Interviewer: What chemical problem does this site pose?

Designer: A binder has to cover a long, mostly helical stretch of hydrophobic side chains while accommodating the acidic and basic residues around it. The target is an ECF-subfamily sigma-24 subunit of RNA polymerase from Dyadobacter. All structures and outcomes here are model predictions, not experimental results.

Interviewer: The target sequence is: MHELGDLSDRQLLEMFQEGSVAAFEEIHRRYFRRLYAHAFKMLGNAEDAQDVVQEVFISLWAKGAGVRLHTGLAGYLFTSVRNRVLNLIEQKTVYQHHIDGLAAFLRENPAPAGDPDEEILFSLLEAEIENLPRKMKEVFELRRKGEMSYAEIADQLALSDHTVKKQISNAIKILRDRLVQWKSQLVVLFF

The starting minibinder is: EITLVDAFEPLIEAFEEKFEEFEEEAEEAEEEGDERRARRARRIARRAARIMAKIYEILLSYFPDDEESQEKRAELLEYLAQ

In silico complex, binder last:
Amino acid sequence: MHELGDLSDRQLLEMFQEGSVAAFEEIHRRYFRRLYAHAFKMLGNAEDAQDVVQEVFISLWAKGAGVRLHTGLAGYLFTSVRNRVLNLIEQKTVYQHHIDGLAAFLRENPAPAGDPDEEILFSLLEAEIENLPRKMKEVFELRRKGEMSYAEIADQLALSDHTVKKQISNAIKILRDRLVQWKSQLVVLFF
Amino acid sequence: EITLVDAFEPLIEAFEEKFEEFEEEAEEAEEEGDERRARRARRIARRAARIMAKIYEILLSYFPDDEESQEKRAELLEYLAQ
Repeated sequence: MHELGDLSDRQLLEMFQEGSVAAFEEIHRRYFRRLYAHAFKMLGNAEDAQDVVQEVFISLWAKGAGVRLHTGLAGYLFTSVRNRVLNLIEQKTVYQHHIDGLAAFLRENPAPAGDPDEEILFSLLEAEIENLPRKMKEVFELRRKGEMSYAEIADQLALSDHTVKKQISNAIKILRDRLVQWKSQLVVLFF
Repeated sequence: EITLVDAFEPLIEAFEEKFEEFEEEAEEAEEEGDERRARRARRIARRAARIMAKIYEILLSYFPDDEESQEKRAELLEYLAQ
């Protein structure tokens, strides 16, 4: 009992699965601040971050002996925080497709323990481009990496140069609107 | 006319503010002899620089001839190489 802090995560989890409340309390003490910092970095709100972390521990307690850990206790807890963050973001009502890109990215790119990296931003922006209306996305793909000029795109798609420029302008307005909405969350994710 | 740079400008400005804030913090910490604070501030400033470089990389993937983005990315990469 007095030496629970010396036990490995595996040992603590085995004791918890056998019914030890003290083992659960030690897991909570070991991980709470790290999980909170991670959640706060993603959400930028102290109350939401605390709620997410509390829900993760409530879920762990409720699963008890049924918990299976493929990646270890730390991996399970941090993945659980990410999943709760995604659910919280999806429950907010502002334009579901604006949120889907971030949520999809976080699901496909589980963060290691620690801070998010710059590749989250790049992948989010690529996901938002993927969500553009079909005609606009087609123009972007032909333009990408300077493979085709606006005039060449117009010729290939049987459009006027003016129409191609208008499609690009409209796509950029959509991306700007989405990036403005994500600005503060992205700053929190990196700082 | 609106360009892809205009779509990213709010993000670039936000990260530029963070970069400048923490470069100034690093200079202040160095003058005070606070090495721990200086190292932390430089690490944060370098992270902001890396993020901005990635943004300009994205811009150049769609607008490779944009001279401003080329110059800005080159400046950031030179800073990061130090």

Trial 1 makes S61D and F63W, at the end of binder helix 2 and in the following loop. What happens?

Designer: S61 only grazes target R144, as F63 does R143 and Y150. The variant is a better predicted binder and becomes the parent, the design that further substitutions build on. W63 rests against target F140, R143 and I168, while D61 remains marginal, so the larger ring probably helps.

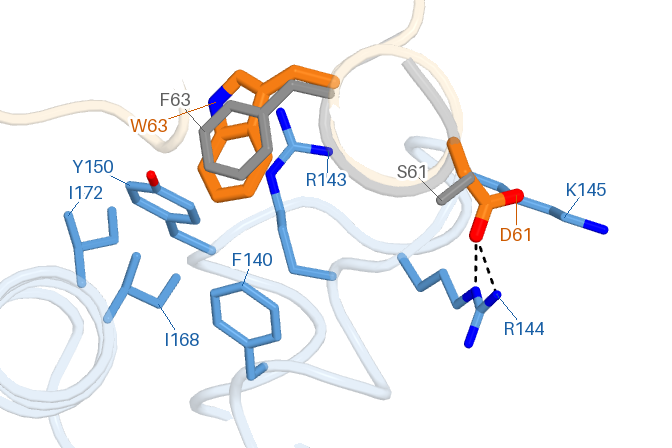
S61D and F63W near target F140, R143, R144 and I168, with old side chains gray, new ones orange and target residues blue. Only one of the repeated predictions is pictured each time, with dashes for its possible hydrogen bonds; the text follows the consensus of the predictions, so the two can differ.

Interviewer: What about L11A and K18D in helix 1?

Designer: L11 touches target L179, K183 and L186, and K18 touches F191. This is a far poorer predicted binder, with no reliable placement on the target. Both substitutions remove nonpolar surface, and either could be responsible.

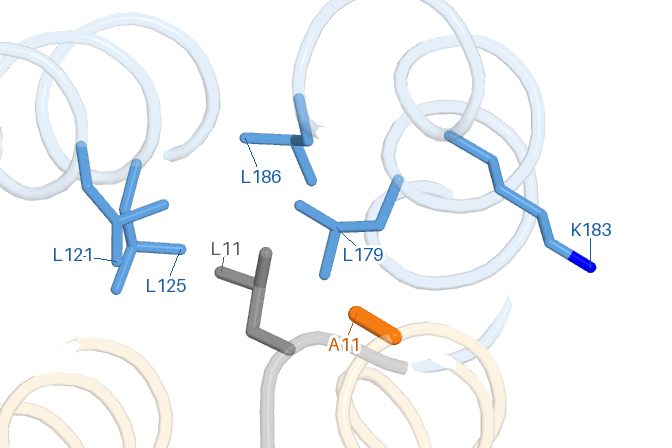
L11A near target L179, K183 and L186.

Interviewer: And I2P, in the N-terminal loop?

Designer: I2 lies against target I172 and K173. Proline gives a better predicted binder and is kept. It meets target S169, while binder L4 gains contact with I172. Its constrained backbone may help seat the start of helix 1.

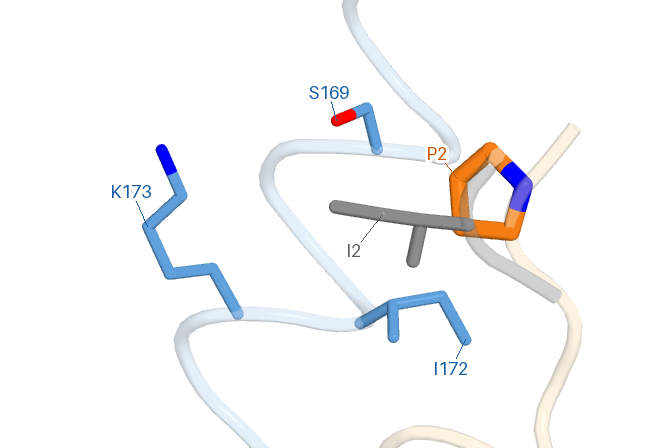
I2P beside target S169, I172 and K173.

Interviewer: Trial 4 pairs L11V with I44R in helix 2.

Designer: L11 contacts target K183 and L186, and I44 contacts F191. Predicted binding is about the same, so the parent stays. V11 keeps both partners and adds target L179, and R44 still reaches F191. A smaller branched hydrophobe seems adequate at position 11.

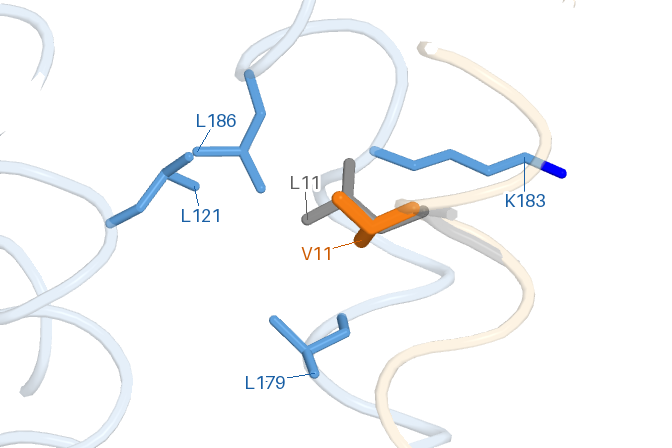
L11V among target L121, L179, K183 and L186.

Interviewer: How do F8Y, K54R and E67P fare, one in each helix?

Designer: F8 sits against target L125 and L179, K54 pairs with E118, and E67 has no lasting contact. Together they make a poorer predicted binder and are dropped. Y8 adds a hydrogen bond to the backbone of target L125, and R54 switches to E119 and F122. Lost contacts at binder E1, L4 and L11 may matter, but no single substitution can be blamed.

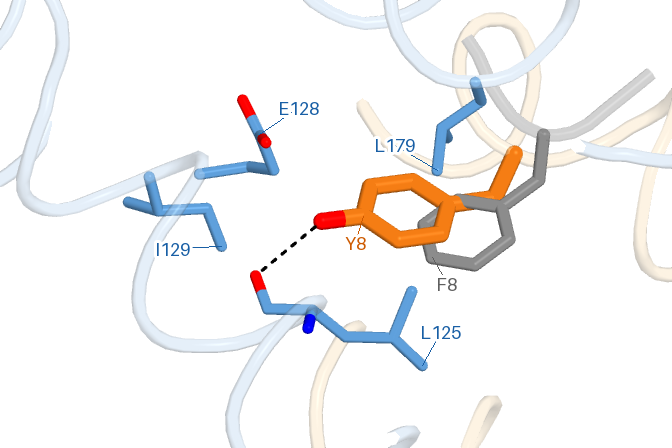
F8Y near target L125, E128, I129 and L179.

Interviewer: What of F15W in helix 1, with D65W in the loop after helix 2?

Designer: F15 touches target V187, F190 and F191, and D65 forms a salt bridge with R143. The result is a far poorer predicted binder. W15 keeps the same neighbors, while W65 lies along target R143, K145 and G146. Crowding at position 15 or the lost charge pair could explain it.

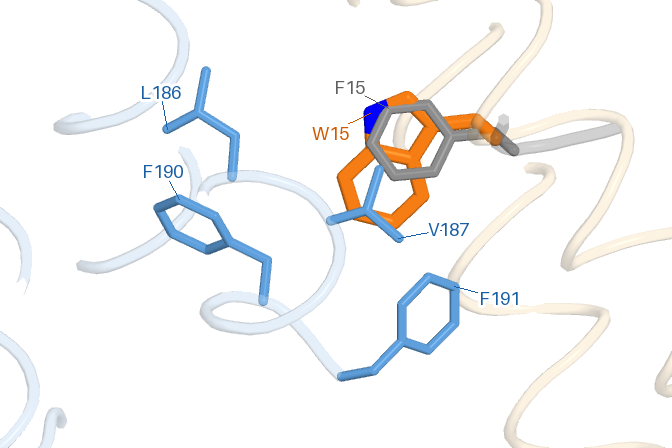
F15W beside target V187, F190 and F191.

Interviewer: Trial 7 combines K54R with L59V in helix 2 and D66H in the loop.

Designer: K54 pairs with target E118, while the other two have no steady partner. This is a better predicted binder, and all three carry forward. R54 bridges to target E119 and leans on F122, and binder P2 and A7 gain I172. Arginine can suit neighboring acidic and aromatic groups, but it makes the same contacts in trial 5, so its share is uncertain.

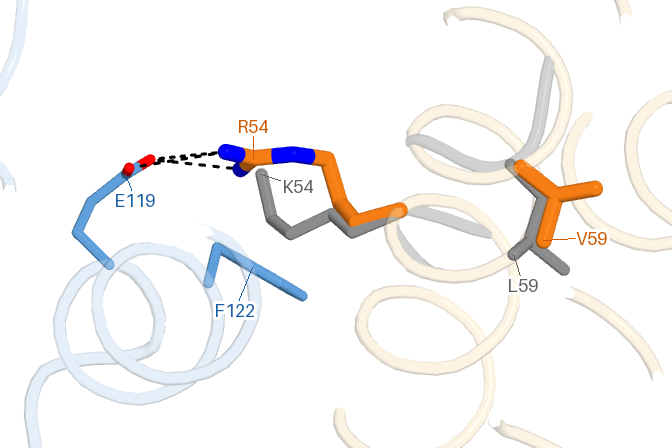
K54R and L59V with target E119 and F122.

Interviewer: And E57G with Y62V, both in helix 2?

Designer: E57 has no stable contact. Y62 lies against target I129, F140 and R144, hydrogen bonding to R144 and, through the backbone, to R143. The pair yields a far poorer predicted binder. V62 keeps the backbone bond but loses target I129 and the R144 hydrogen bond. Valine may underfill the site, and glycine may weaken the helix.

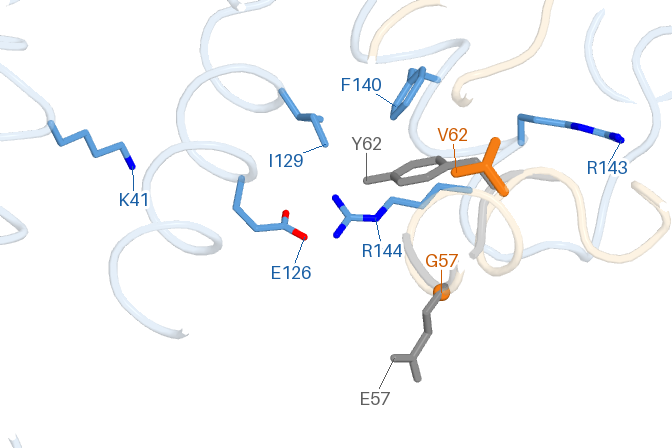
Y62V and E57G with target I129, F140, R143 and R144.

Interviewer: What follows from A7M, I51H and D65Y?

Designer: A7 in helix 1 nestles against target I172, L175 and R176. I51 in helix 2 meets target E118, F122 and F190, and binder D65 now lacks a steady partner. The variant is a far poorer predicted binder whose bound arrangement is unclear. Methionine may be too large, or histidine too polar, though tyrosine could also contribute.

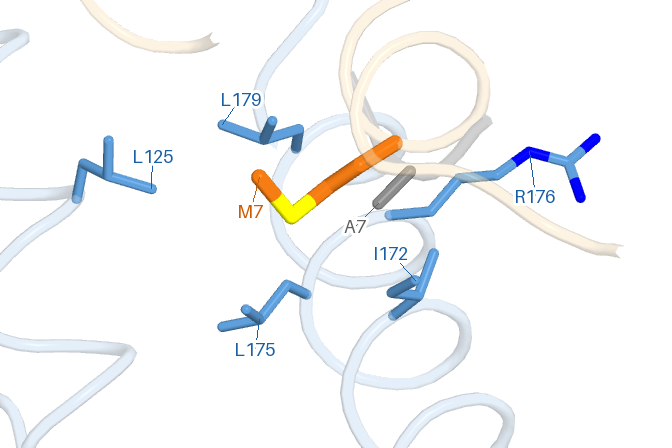
A7M near target I172, L175 and R176.

Interviewer: Trial 10 brings I44F, V59I and E67P.

Designer: Only I44 has a consistent target partner, F191. Predicted binding hardly moves, and the parent stands. F44 keeps that contact and binder F22 joins it, so there appears to be room for a ring without any clear benefit.

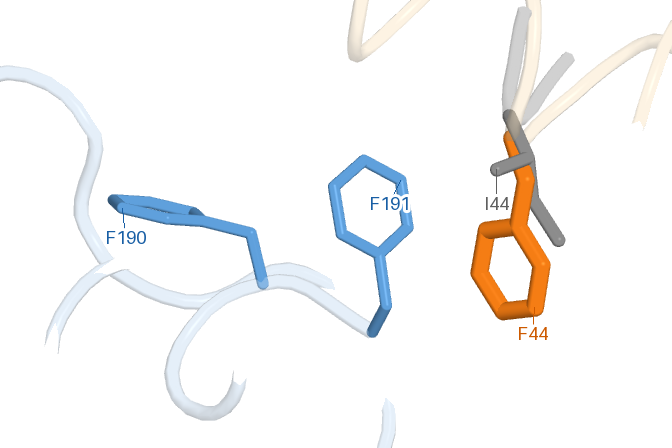
I44F beside target F190 and F191.

Interviewer: What does L60I do alone?

Designer: L60, in helix 2, makes no sustained target contact. The variant is a comparable predicted binder and is not kept. I60 makes none either, which probably explains the indifference.

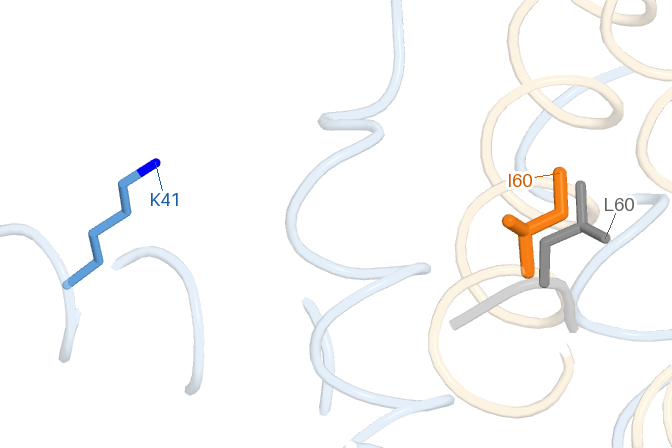
L60I with target K41.

Interviewer: And D61S, restoring the starting residue?

Designer: D61 forms a salt bridge with target R144 but sits near the like charge of E126. Predicted binding is essentially level, so D61 stays. S61 just brushes target R144. Attraction and repulsion may cancel for aspartate, and the result points to F63W as the useful substitution in trial 1.

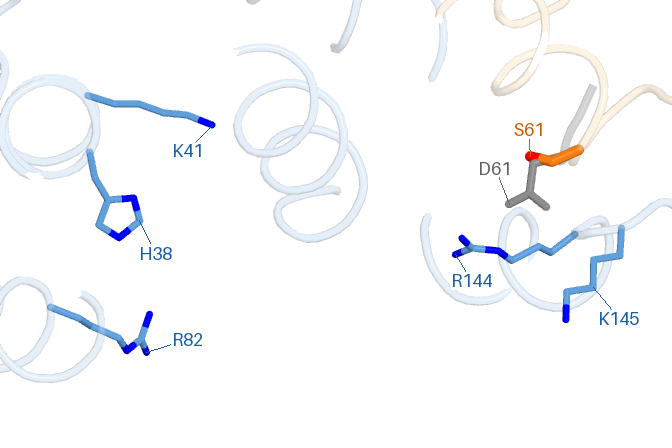
D61S near target K41, R144 and K145.

Interviewer: Trial 13 makes F8Y with S69A in helix 3.

Designer: F8 contacts target L125 and L179, while S69 has no regular partner. A better predicted binder emerges and becomes the parent. Y8 keeps target L125, binder L11 shifts to L179, and binder I55 gains F122. That repacking may help, but neither substitution is isolated. Each substitution from trial 5 has now appeared without a penalty, suggesting that context matters.

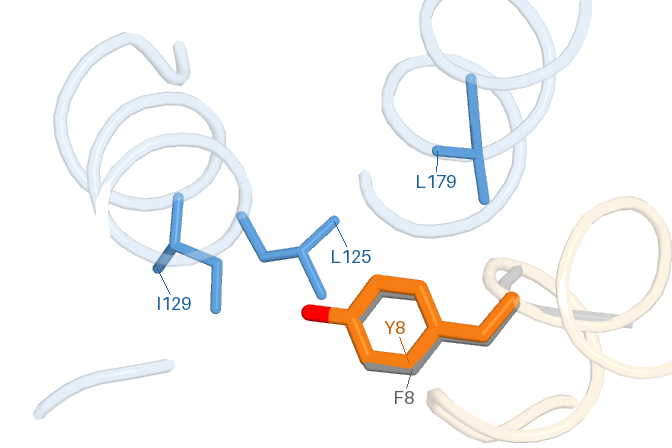
F8Y beside target L125, I129 and L179.

Interviewer: How about P10E in helix 1, with W63F?

Designer: P10 rests on target R176 and V180. W63 touches target F140 and hydrogen bonds to Y150. This is a poorer predicted binder. E10 pairs with target K183, and F63 contacts I168 instead. The new salt bridge apparently cannot offset the lost packing and the indole hydrogen bond.

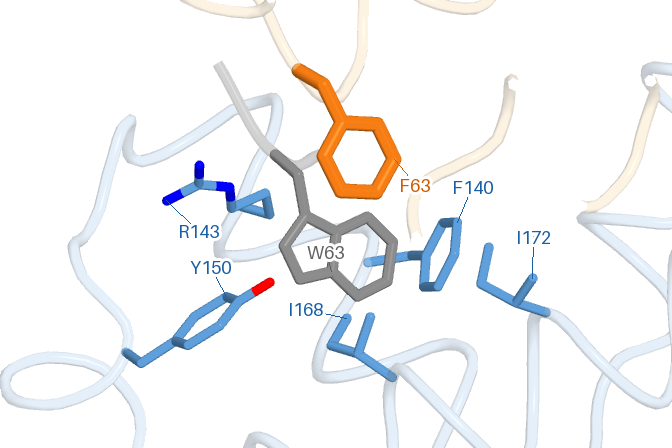
W63F among target F140, Y150 and I168.

Interviewer: And E23R in helix 1 with M52L in helix 2?

Designer: Neither original residue steadily engages the target. Predicted binding stays much the same, leaving the parent in place. The replacements also find no partner, which may be why even a charge reversal matters little.

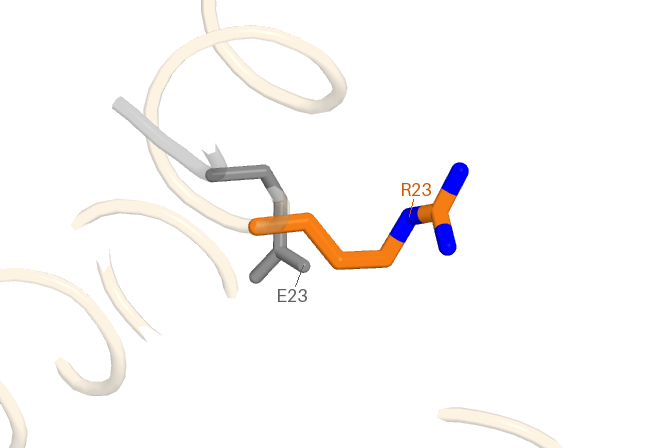
E23R, with no target residue close enough to draw.

Interviewer: What happens with R47Y and R50A in helix 2?

Designer: R47 forms a salt bridge with target D115 and touches F190, while R50 pairs with E118. Replacing both gives a far poorer predicted binder. Y47 lies against target P116, E118 and F190, A50 loses contact, and binder I51 comes away from E118 and F190. This acidic patch probably needs positive charge opposite it.

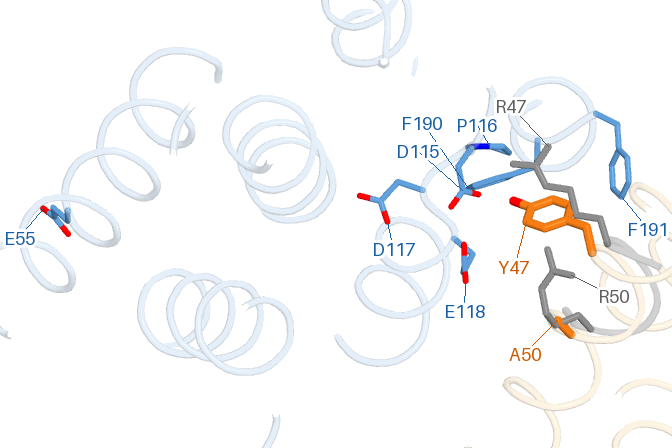
R47Y and R50A near target D115, P116, E118 and F190.

Interviewer: Trial 17 is I44L alone.

Designer: I44 touches target F191. The variant is a similar predicted binder and is not adopted. L44 meets the same ring, as arginine and phenylalanine do, so exact shape seems unimportant here.

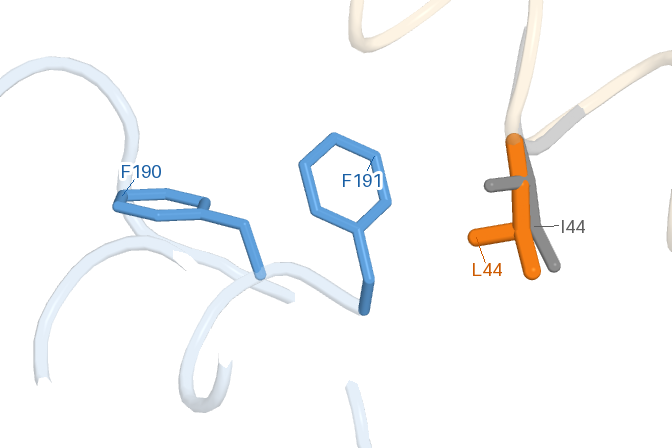
I44L beside target F190 and F191.

Interviewer: And F22Y in helix 1?

Designer: F22 also rests on target F191. Predicted binding changes little, and F22 stays. Y22 preserves the contact, and its hydroxyl appears to add nothing.

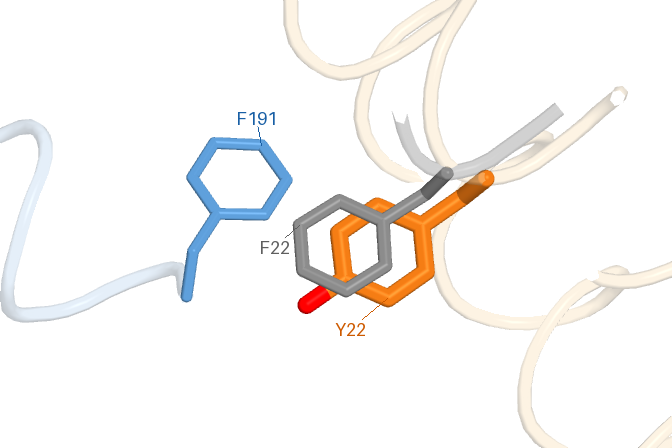
F22Y beside target F191.

Interviewer: Which design comes out best overall?

Designer: The one from trial 13, a far better predicted binder than the start, with a confidently modelled interface. It carries I2P, F8Y, K54R, L59V, S61D, F63W, D66H and S69A.

Its sequence is: EPTLVDAYEPLIEAFEEKFEEFEEEAEEAEEEGDERRARRARRIARRAARIMARIYEIVLDYWPDHEEAQEKRAELLEYLAQ

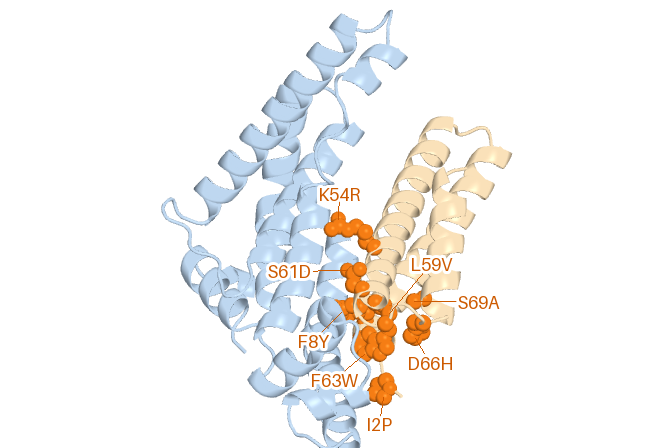
The final complex, with the target pale blue, the binder pale orange and side chains that differ from the start as orange spheres.

Interviewer: What does this target want from a binder?

Designer: The predictions favor a hydrophobic face across two helices. Along helix 1, small A7 fits against target I172 and L175, aromatic Y8 covers L125, a branched hydrophobe at 11 meets L179 and L186, and F15 covers F190 and F191. Proline is favored at binder position 2.

On helix 2, they favor arginines at 47, 50 and 54 facing target D115, E118 and E119, with isoleucines at 51, 55 and 58 around F122. Binder Y62 and W63 supply large rings against target F140, along with hydrogen bonds.

They disfavor designs that strip the arginines at 47 and 50, cut position 11 to alanine, shrink 62 or 63, enlarge 7 or 15, or make 51 polar, although each warning comes from combined substitutions. Binder positions 22, 44, 60 and 61 tolerate the alternatives tried, with little predicted gain.